User: How does a binder grip a surface where aromatic and aliphatic side chains lie among charges of both signs? That is the problem at this mostly helical site on the RNAP delta factor from Metamycoplasma.

The target sequence is: MNTMVDVARKALKANQDQEFHTLFETVKSELFNRWKEESNPSLTDEELLEIKRGELYKLLTIDGHFYRNDDGTWTTIRPEI

The starting minibinder is: MNLSREQLEKFVNRLAEKMKKMGIISPKAKEKFKKELLKAFEKKPPKNVYEIMMAVFDVLKIVDPKALYNPGSGGEIFFLMREVLKEVLGE

Folding the sequences together gives this model.
């Protein structure tokens, strides 16, 4: 089972330094059907996507394996000290 | 997007108040959150909703980091900031 973090990590390892919205579209493309199956059926697709956008961003912020560049793009490559 | 200083102040004030009322941030963190978020927007005016999201989460991580560890908080915060932004832009 791939989590949002797993998918995001693989996407960045293939192409580093992605803007968040690009990274999210990759995560969505892989996980959207599962999200629909697991979510409250009364949610519209747009409501579900907004929830997942916010949650993915939070997870990137707190996970500890993602780093945000000065230009706002994301990477998995730890900056040097 | 190109928000005026007045719009940014309205956004910051309303977001912080709603987050406090909903229990998302501690009451003691509200004023610090407002101050730091406005300061962040003054330093780098946001160009889109994602830059607003980045600033909100950056400031929250410093001011009241426990809010980020509640399950589902990312979606809740993003929904709320979108709602507040729409209100401010509609005025």
């Amino acid at each position: 089972m791939n989590t949002m973090v797993d998918v995001a990590r693989k996407a960045l390892k293939a192409n580093q330094d992605q803007e968040f919205h690009t990274l999210f579209e990759t995560v969505k493309s892989e996980l959207f059907n599962r999200w629909k199956e697991e979510s409250n059926p009364s949610l519209t697709d747009e409501e579900l996507l907004e929830i997942k956008r916010g949650e993915l961003y939070k997870l990137l912020t707190i996970d500890g394996h993602f780093y945000r560049n000065d230009d706002g793009t994301w990477t998995t490559i730890r900056p040097e000290i | 997007m190109n928000l005026s200083r007045e719009q940014l102040e309205k956004f910051v004030n309303r977001l912080a108040e709603k987050m406090k009322k909903m229990g998302i941030i501690s009451p003691k963190a509200k004023e610090k959150f407002k101050k730091e978020l406005l300061k962040a927007f003054e330093k780098k005016p946001p160009k889109n909703v994602y830059e607003i999201m980045m600033a909100v989460f950056d400031v929250l991580k410093i001011v009241d980091p426990k809010a980020l560890y509640n399950p589902g908080s990312g979606g809740e915060i993003f929904f709320l900031m979108r709602e507040v932004l729409k209100e401010v832009l509609g005025e």

Expert: It has to cover the nonpolar groups while leaving the charges with water or polar partners. At the start, binder helix 3 lies against target F20, Y57 and R68, helix 4 meets target K58 and I62, and helix 5 runs past target E50, G54 and E55. All structures and changes in binding here come from computation, not measurement.

User: True or false: K61H+G74L+R82D strengthens predicted binding.

Expert: False; it gets far weaker. In the starting design, binder K61 hydrogen-bonds to the backbone of target T61, the backbone of binder G74 bonds to target E55, and binder R82 forms a salt bridge with target E50. The variant cannot be placed reliably. Crowding at the glycine or repulsion between acids could be responsible, but the mutations cannot be separated.

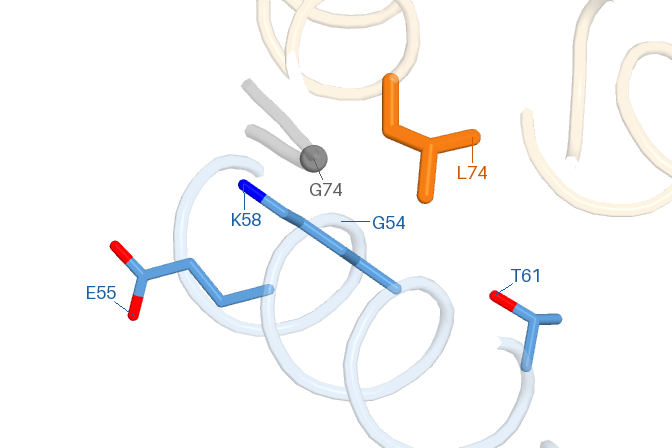
G74L is shown near target G54, E55, K58 and T61, with the old side chain gray, the new one orange and target residues blue. Dashes in these pictures mark polar contacts in a single prediction; the discussion ignores those that don't recur across predictions.

User: Is the interaction likely to be reinforced by Y69I+N70D+S73E?

Expert: No, likely badly undermined. Binder Y69 originally rests against target I62, while binder N70 and S73 hydrogen-bond to target K58. Acids near a lysine might seem attractive, but no dependable pose emerges to show what they do.

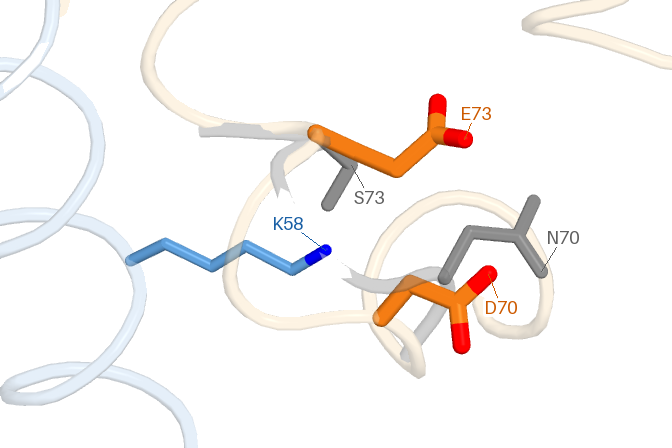
N70D and S73E are shown beside target K58.

User: Up, down, or flat: predicted binding after F78L?

Expert: Up, and this becomes the working design. In helix 5, leucine touches target E50, R53 and G54 just as phenylalanine does. The contacts do not explain the gain, though a smaller side chain may fit more comfortably against the target helix.

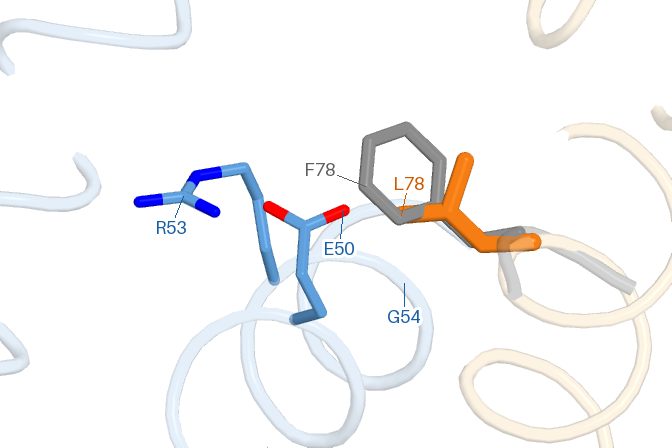
F78L is shown against target E50, R53 and G54.

User: Is the M54Y+N70D variant a stronger or weaker binder than the working design?

Expert: Weaker, by prediction. Binder M54, in helix 3, touches target Y57 and R68; tyrosine keeps only the former, and binder Y50 loses target F20. Binder D70 retains the backbone bond to target K58. The losses point toward the tyrosine, although the aspartate could contribute.

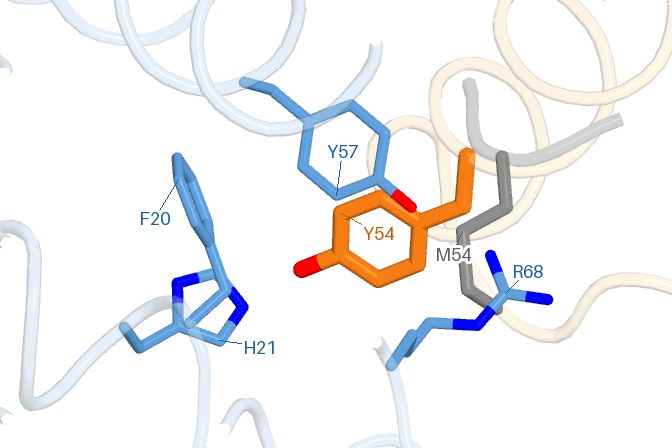
M54Y is shown among target F20, H21, Y57 and R68.

User: True or false: M54F alone strengthens predicted binding.

Expert: False; it gets weaker. The ring keeps target Y57 and trades target R68 for F20. Helix 5 gains contacts with target E47, I51 and E55, evidently without compensating. Perhaps the rigid ring sits less well than flexible methionine in these surroundings.

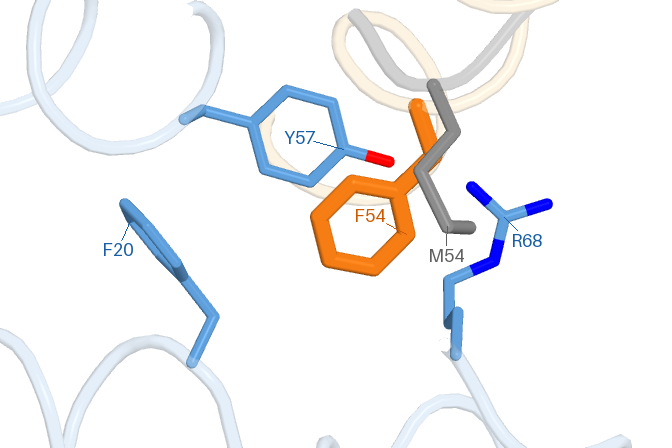
M54F is shown with target F20, Y57 and R68.

User: Is the interaction likely to be reinforced by M53F+M54F?

Expert: Yes, likely greatly reinforced, and both mutations join the working design. Binder F53 keeps target Y57 but gives up target F20, while binder F54 now nestles among target F20, Y57, L60, R68 and W74. Elsewhere, binder F57, G75 and L78 gain contacts, and binder Y69 and R82 lose some packing. Since M54F alone is unfavorable, its value depends on its neighbor, which may let the ring settle deeper into this largely nonpolar pocket. What M53F does by itself is unknown.

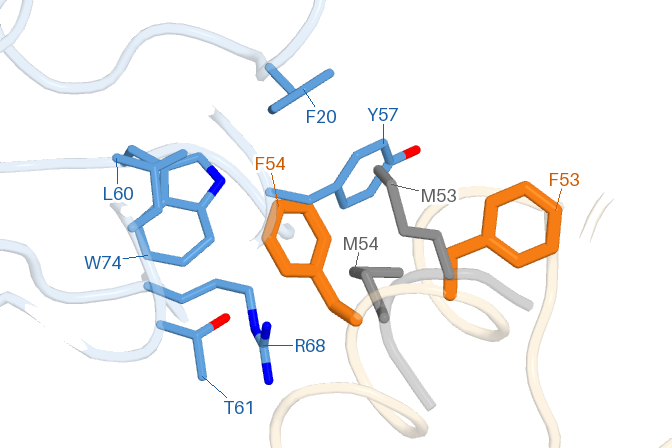
M53F and M54F are shown with target F20, Y57, L60, T61, R68 and W74.

User: Up, down, or flat: modelled binding after G72F?

Expert: Down, sharply. This loop glycine only grazes target E55 and K58. Phenylalanine merely brushes target E55, and binder S73 loses its backbone bond to that residue. The loop may need glycine's flexibility to position its neighbors.

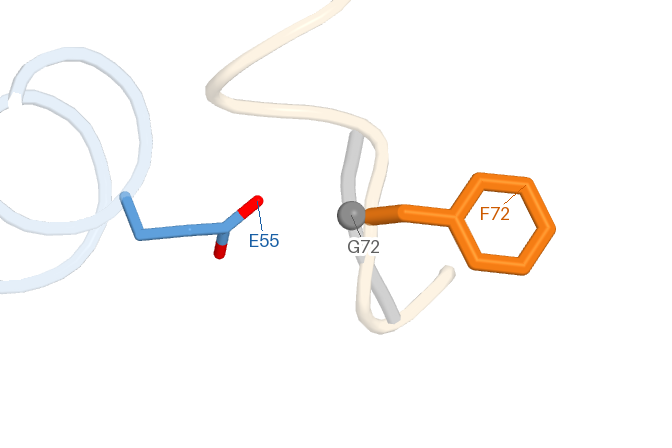
G72F is shown near target E55.

User: Is F54R+N70Q+S73D expected to bind more strongly or more weakly than the working design?

Expert: Much more weakly, with no trustworthy pose. The mutations replace the pocket-filling ring and the binder residues at 70 and 73 that bond to target K58. Burying arginine's charge near target R68 is a plausible cost, though this design does not isolate it.

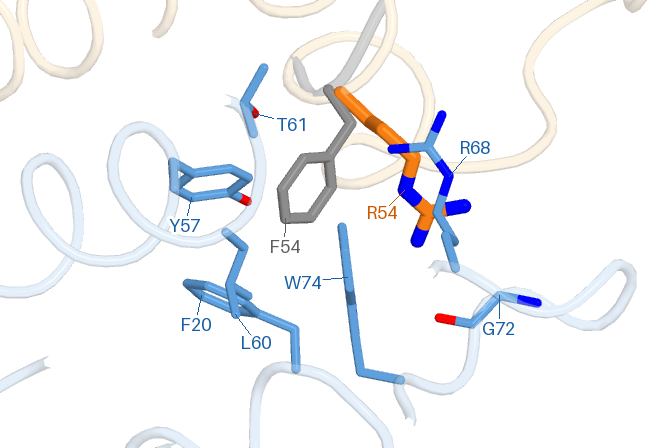
F54R, laid onto the earlier design's pose, is shown with target F20, Y57, L60, R68 and W74.

User: True or false: M19L+K61A+M81I strengthens computed binding.

Expert: False; it gets far weaker, and the binder's placement becomes uncertain. Alanine cannot make lysine's hydrogen bond to target T61. Binder M19 in helix 1 and M81 in helix 5 have no lasting target contact, so any harm there may act through the binder's fold.

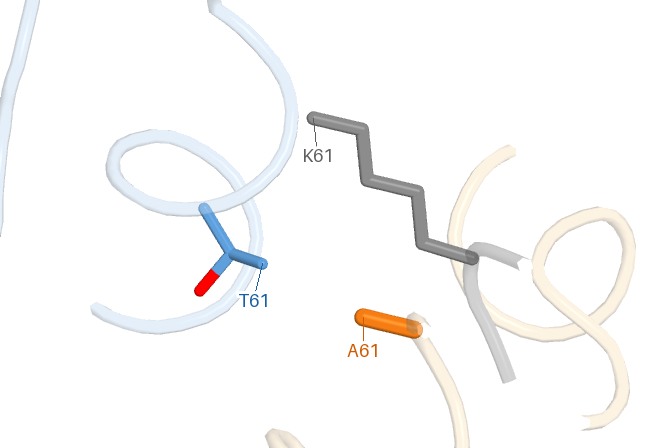
K61A is shown beside target T61.

User: Is the interaction likely to be reinforced by F79K?

Expert: Yes, likely reinforced, and the working design takes it on. Neither residue at this helix 5 position steadily touches the target, so contacts offer no explanation. Lysine may simply suit an exposed spot near an acidic stretch of the target.

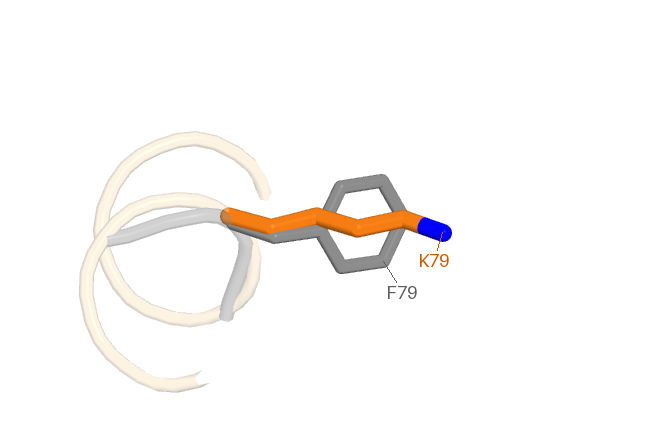
F79K is shown with no target residue close enough to draw.

User: Up, down, or flat: predicted binding after Y50E?

Expert: Flat, so the working design keeps tyrosine. In helix 3, binder Y50 leans on target F20; glutamate preserves that contact and adds target Y57. The aromatic ring appears dispensable here.

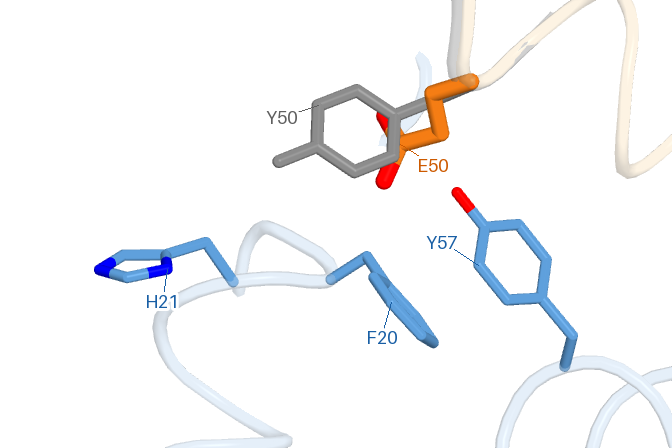
Y50E is shown with target F20, H21 and Y57.

User: Is the D58E variant a stronger or weaker binder than the working design?

Expert: Far weaker, as modelled. Either acid at this helix 3 position forms a salt bridge with target R68, so the contacts do not account for the drop. The longer side chain might make the bridge only under strain.

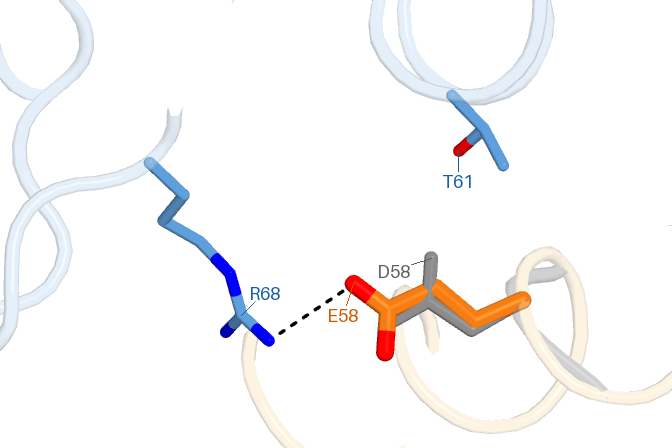
D58E is shown with target T61 and R68.

User: True or false: V12A+Y50E+N70I strengthens predicted binding.

Expert: False; it is essentially unchanged, and the working design stays. Binder position 12 makes no regular target contact, and binder E50 again touches target F20 and Y57. Binder I70 keeps the bond to target K58, which uses the backbone and so can survive a change of side chain.

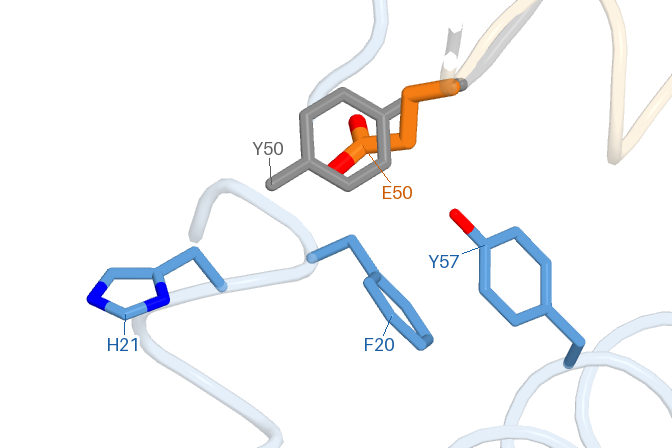
The Y50E mutation of this design is shown near target F20, H21 and Y57.

User: Is the interaction likely to be reinforced by F57Y?

Expert: No, likely undermined. Both rings reach from helix 3 to target Y57, K58 and T61. With the contacts unchanged, one can only infer a cause, such as the hydroxyl losing water without finding a hydrogen-bond partner.

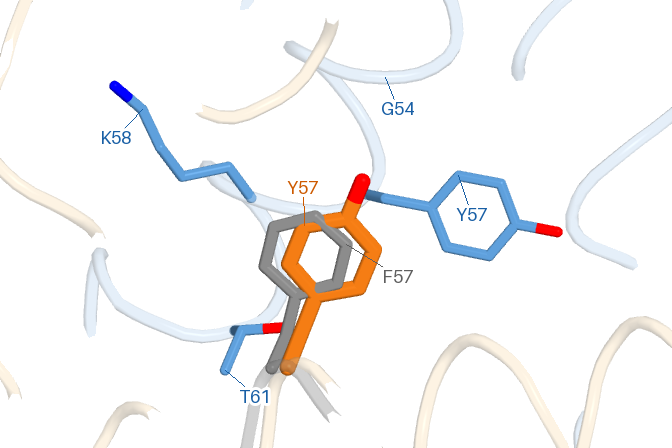
Binder F57Y is shown against target G54, Y57, K58 and T61.

User: Up, down, or flat: computed binding after K61D?

Expert: Down, by a lot. Binder K61, in helix 3, lies against target T61 and bonds to its backbone, whereas aspartate holds no contact. It is probably too short, and its negative charge is a poor match for a backbone carbonyl.

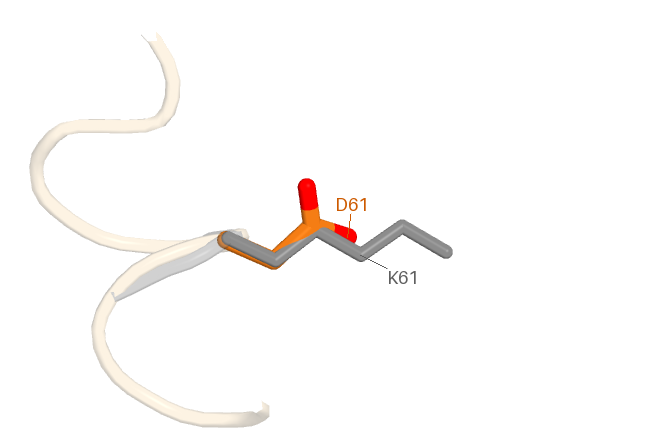
K61D is shown with the old binder laid onto the new pose and no target residue near enough to draw.

User: Is the F54N variant predicted to be stronger or weaker than the working design?

Expert: Much weaker, and no convincing pose remains. A small polar amide presumably cannot replace the ring's packing against target F20, Y57, L60, R68 and W74. As a single mutation, it shows directly how much depends on binder position 54.

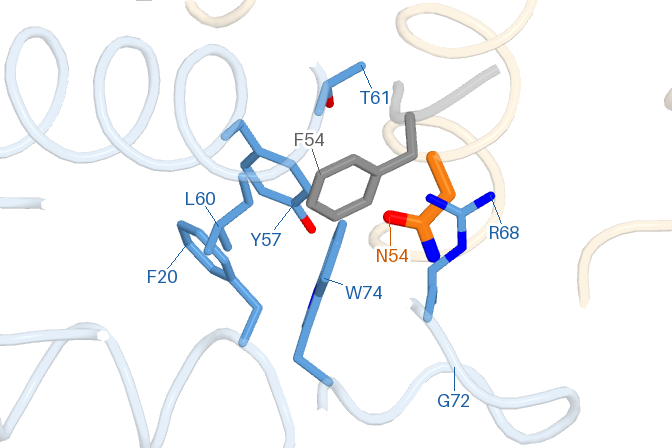
F54N is shown among target F20, Y57, L60, R68 and W74.

User: True or false: D58Y+L78Q+R82H strengthens modelled binding.

Expert: False; it gets far weaker. Binder Y58 loses the salt bridge to target R68 and only skims target T61. Binder Q78 and H82 both hydrogen-bond to target E50, but arginine's salt bridge there is gone, and binder F54 slips away from target L60. The new hydrogen bonds seem a poor exchange for charge pairing and nonpolar packing.

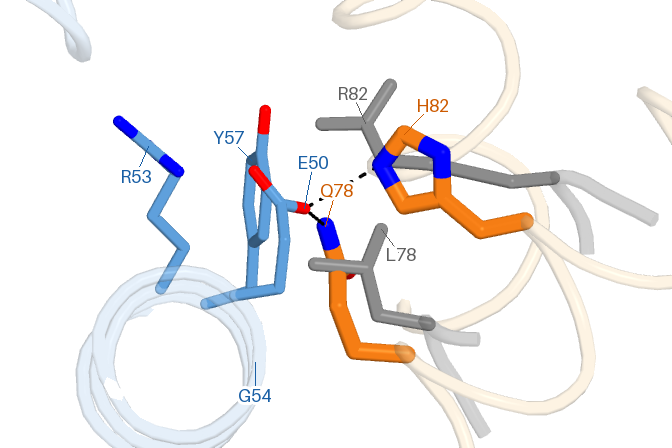
L78Q and R82H are shown with target E50, R53, G54 and Y57.

User: Is the interaction likely to be reinforced by F54V+S73M?

Expert: No, likely severely undermined, with no reliable placement. Valine is nonpolar but probably too short for the pocket that binder F54 fills, and methionine lacks the hydroxyl that binder S73 offers target K58. Either loss could matter.

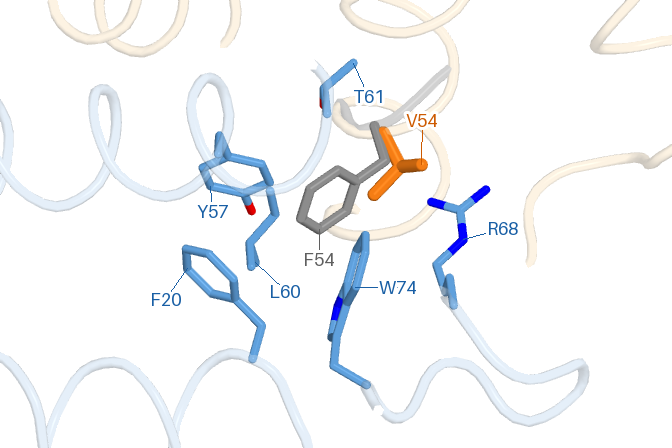
F54V, superimposed on the earlier design's pose, is shown with target F20, Y57, L60, R68 and W74.

User: Up, down, or flat: predicted binding after Y50E+E51D+K61L?

Expert: Up, and all three enter the working design. Binder E50 still touches target F20. Binder D51 forms a salt bridge with target R68, where E51 has no stable contact. Binder L61 gives up lysine's hydrogen bond and lightly brushes target T61 and I62, so that bond is not essential here. Y50E alone is neutral, which suggests the new bridge or the leucine helps, but neither is isolated.

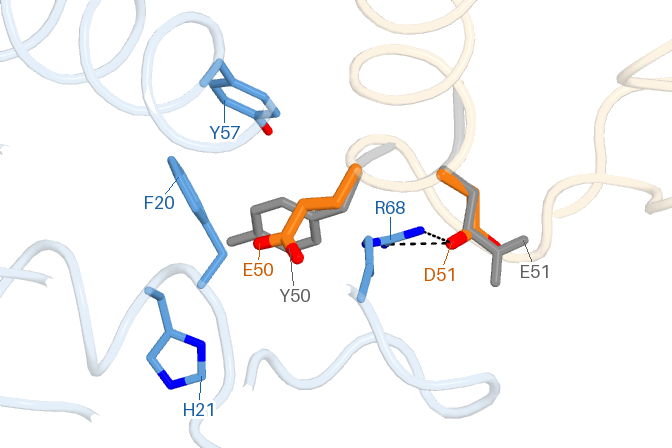
Y50E and E51D are shown with target F20, H21, Y57 and R68.

User: Which design comes out best overall?

Expert: The one carrying Y50E+E51D+M53F+M54F+K61L+F78L+F79K. It is predicted to bind far better than the start, with a confidently modelled interface.

Its sequence is: MNLSREQLEKFVNRLAEKMKKMGIISPKAKEKFKKELLKAFEKKPPKNVEDIFFAVFDVLLIVDPKALYNPGSGGEILKLMREVLKEVLGE

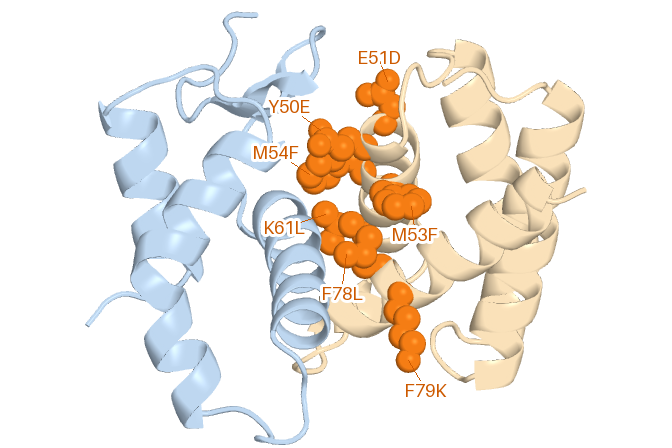
The whole final complex is shown with the target pale blue, the binder pale orange and side chains that differ from the start as orange spheres.

User: What does this target want from a binder?

Expert: The predictions favor an aromatic center on helix 3. Binder F54 fills the pocket of target F20, Y57, L60, R68 and W74 when binder F53 is beside it, and binder position 57 prefers phenylalanine to tyrosine. On helix 5, leucine at 78 suits the surface around target G54 better than phenylalanine.

Around that center, the favored design pairs a short acid with target R68, finally through binder D51 and earlier through D58, and pairs binder R82 with target E50. Binder L68, N70 and S73 through G75 hold target K58 and E55, largely by backbone hydrogen bonds. Binder positions 50 and 70 tolerate some change, and 79 does better with lysine than phenylalanine.

The predictions argue against small or polar residues at binder position 54, glutamate at 58, aspartate at 61 and a bulky ring at 72. Replacing binder S73, G74 or R82 also looks risky, though that evidence comes only from combined mutations.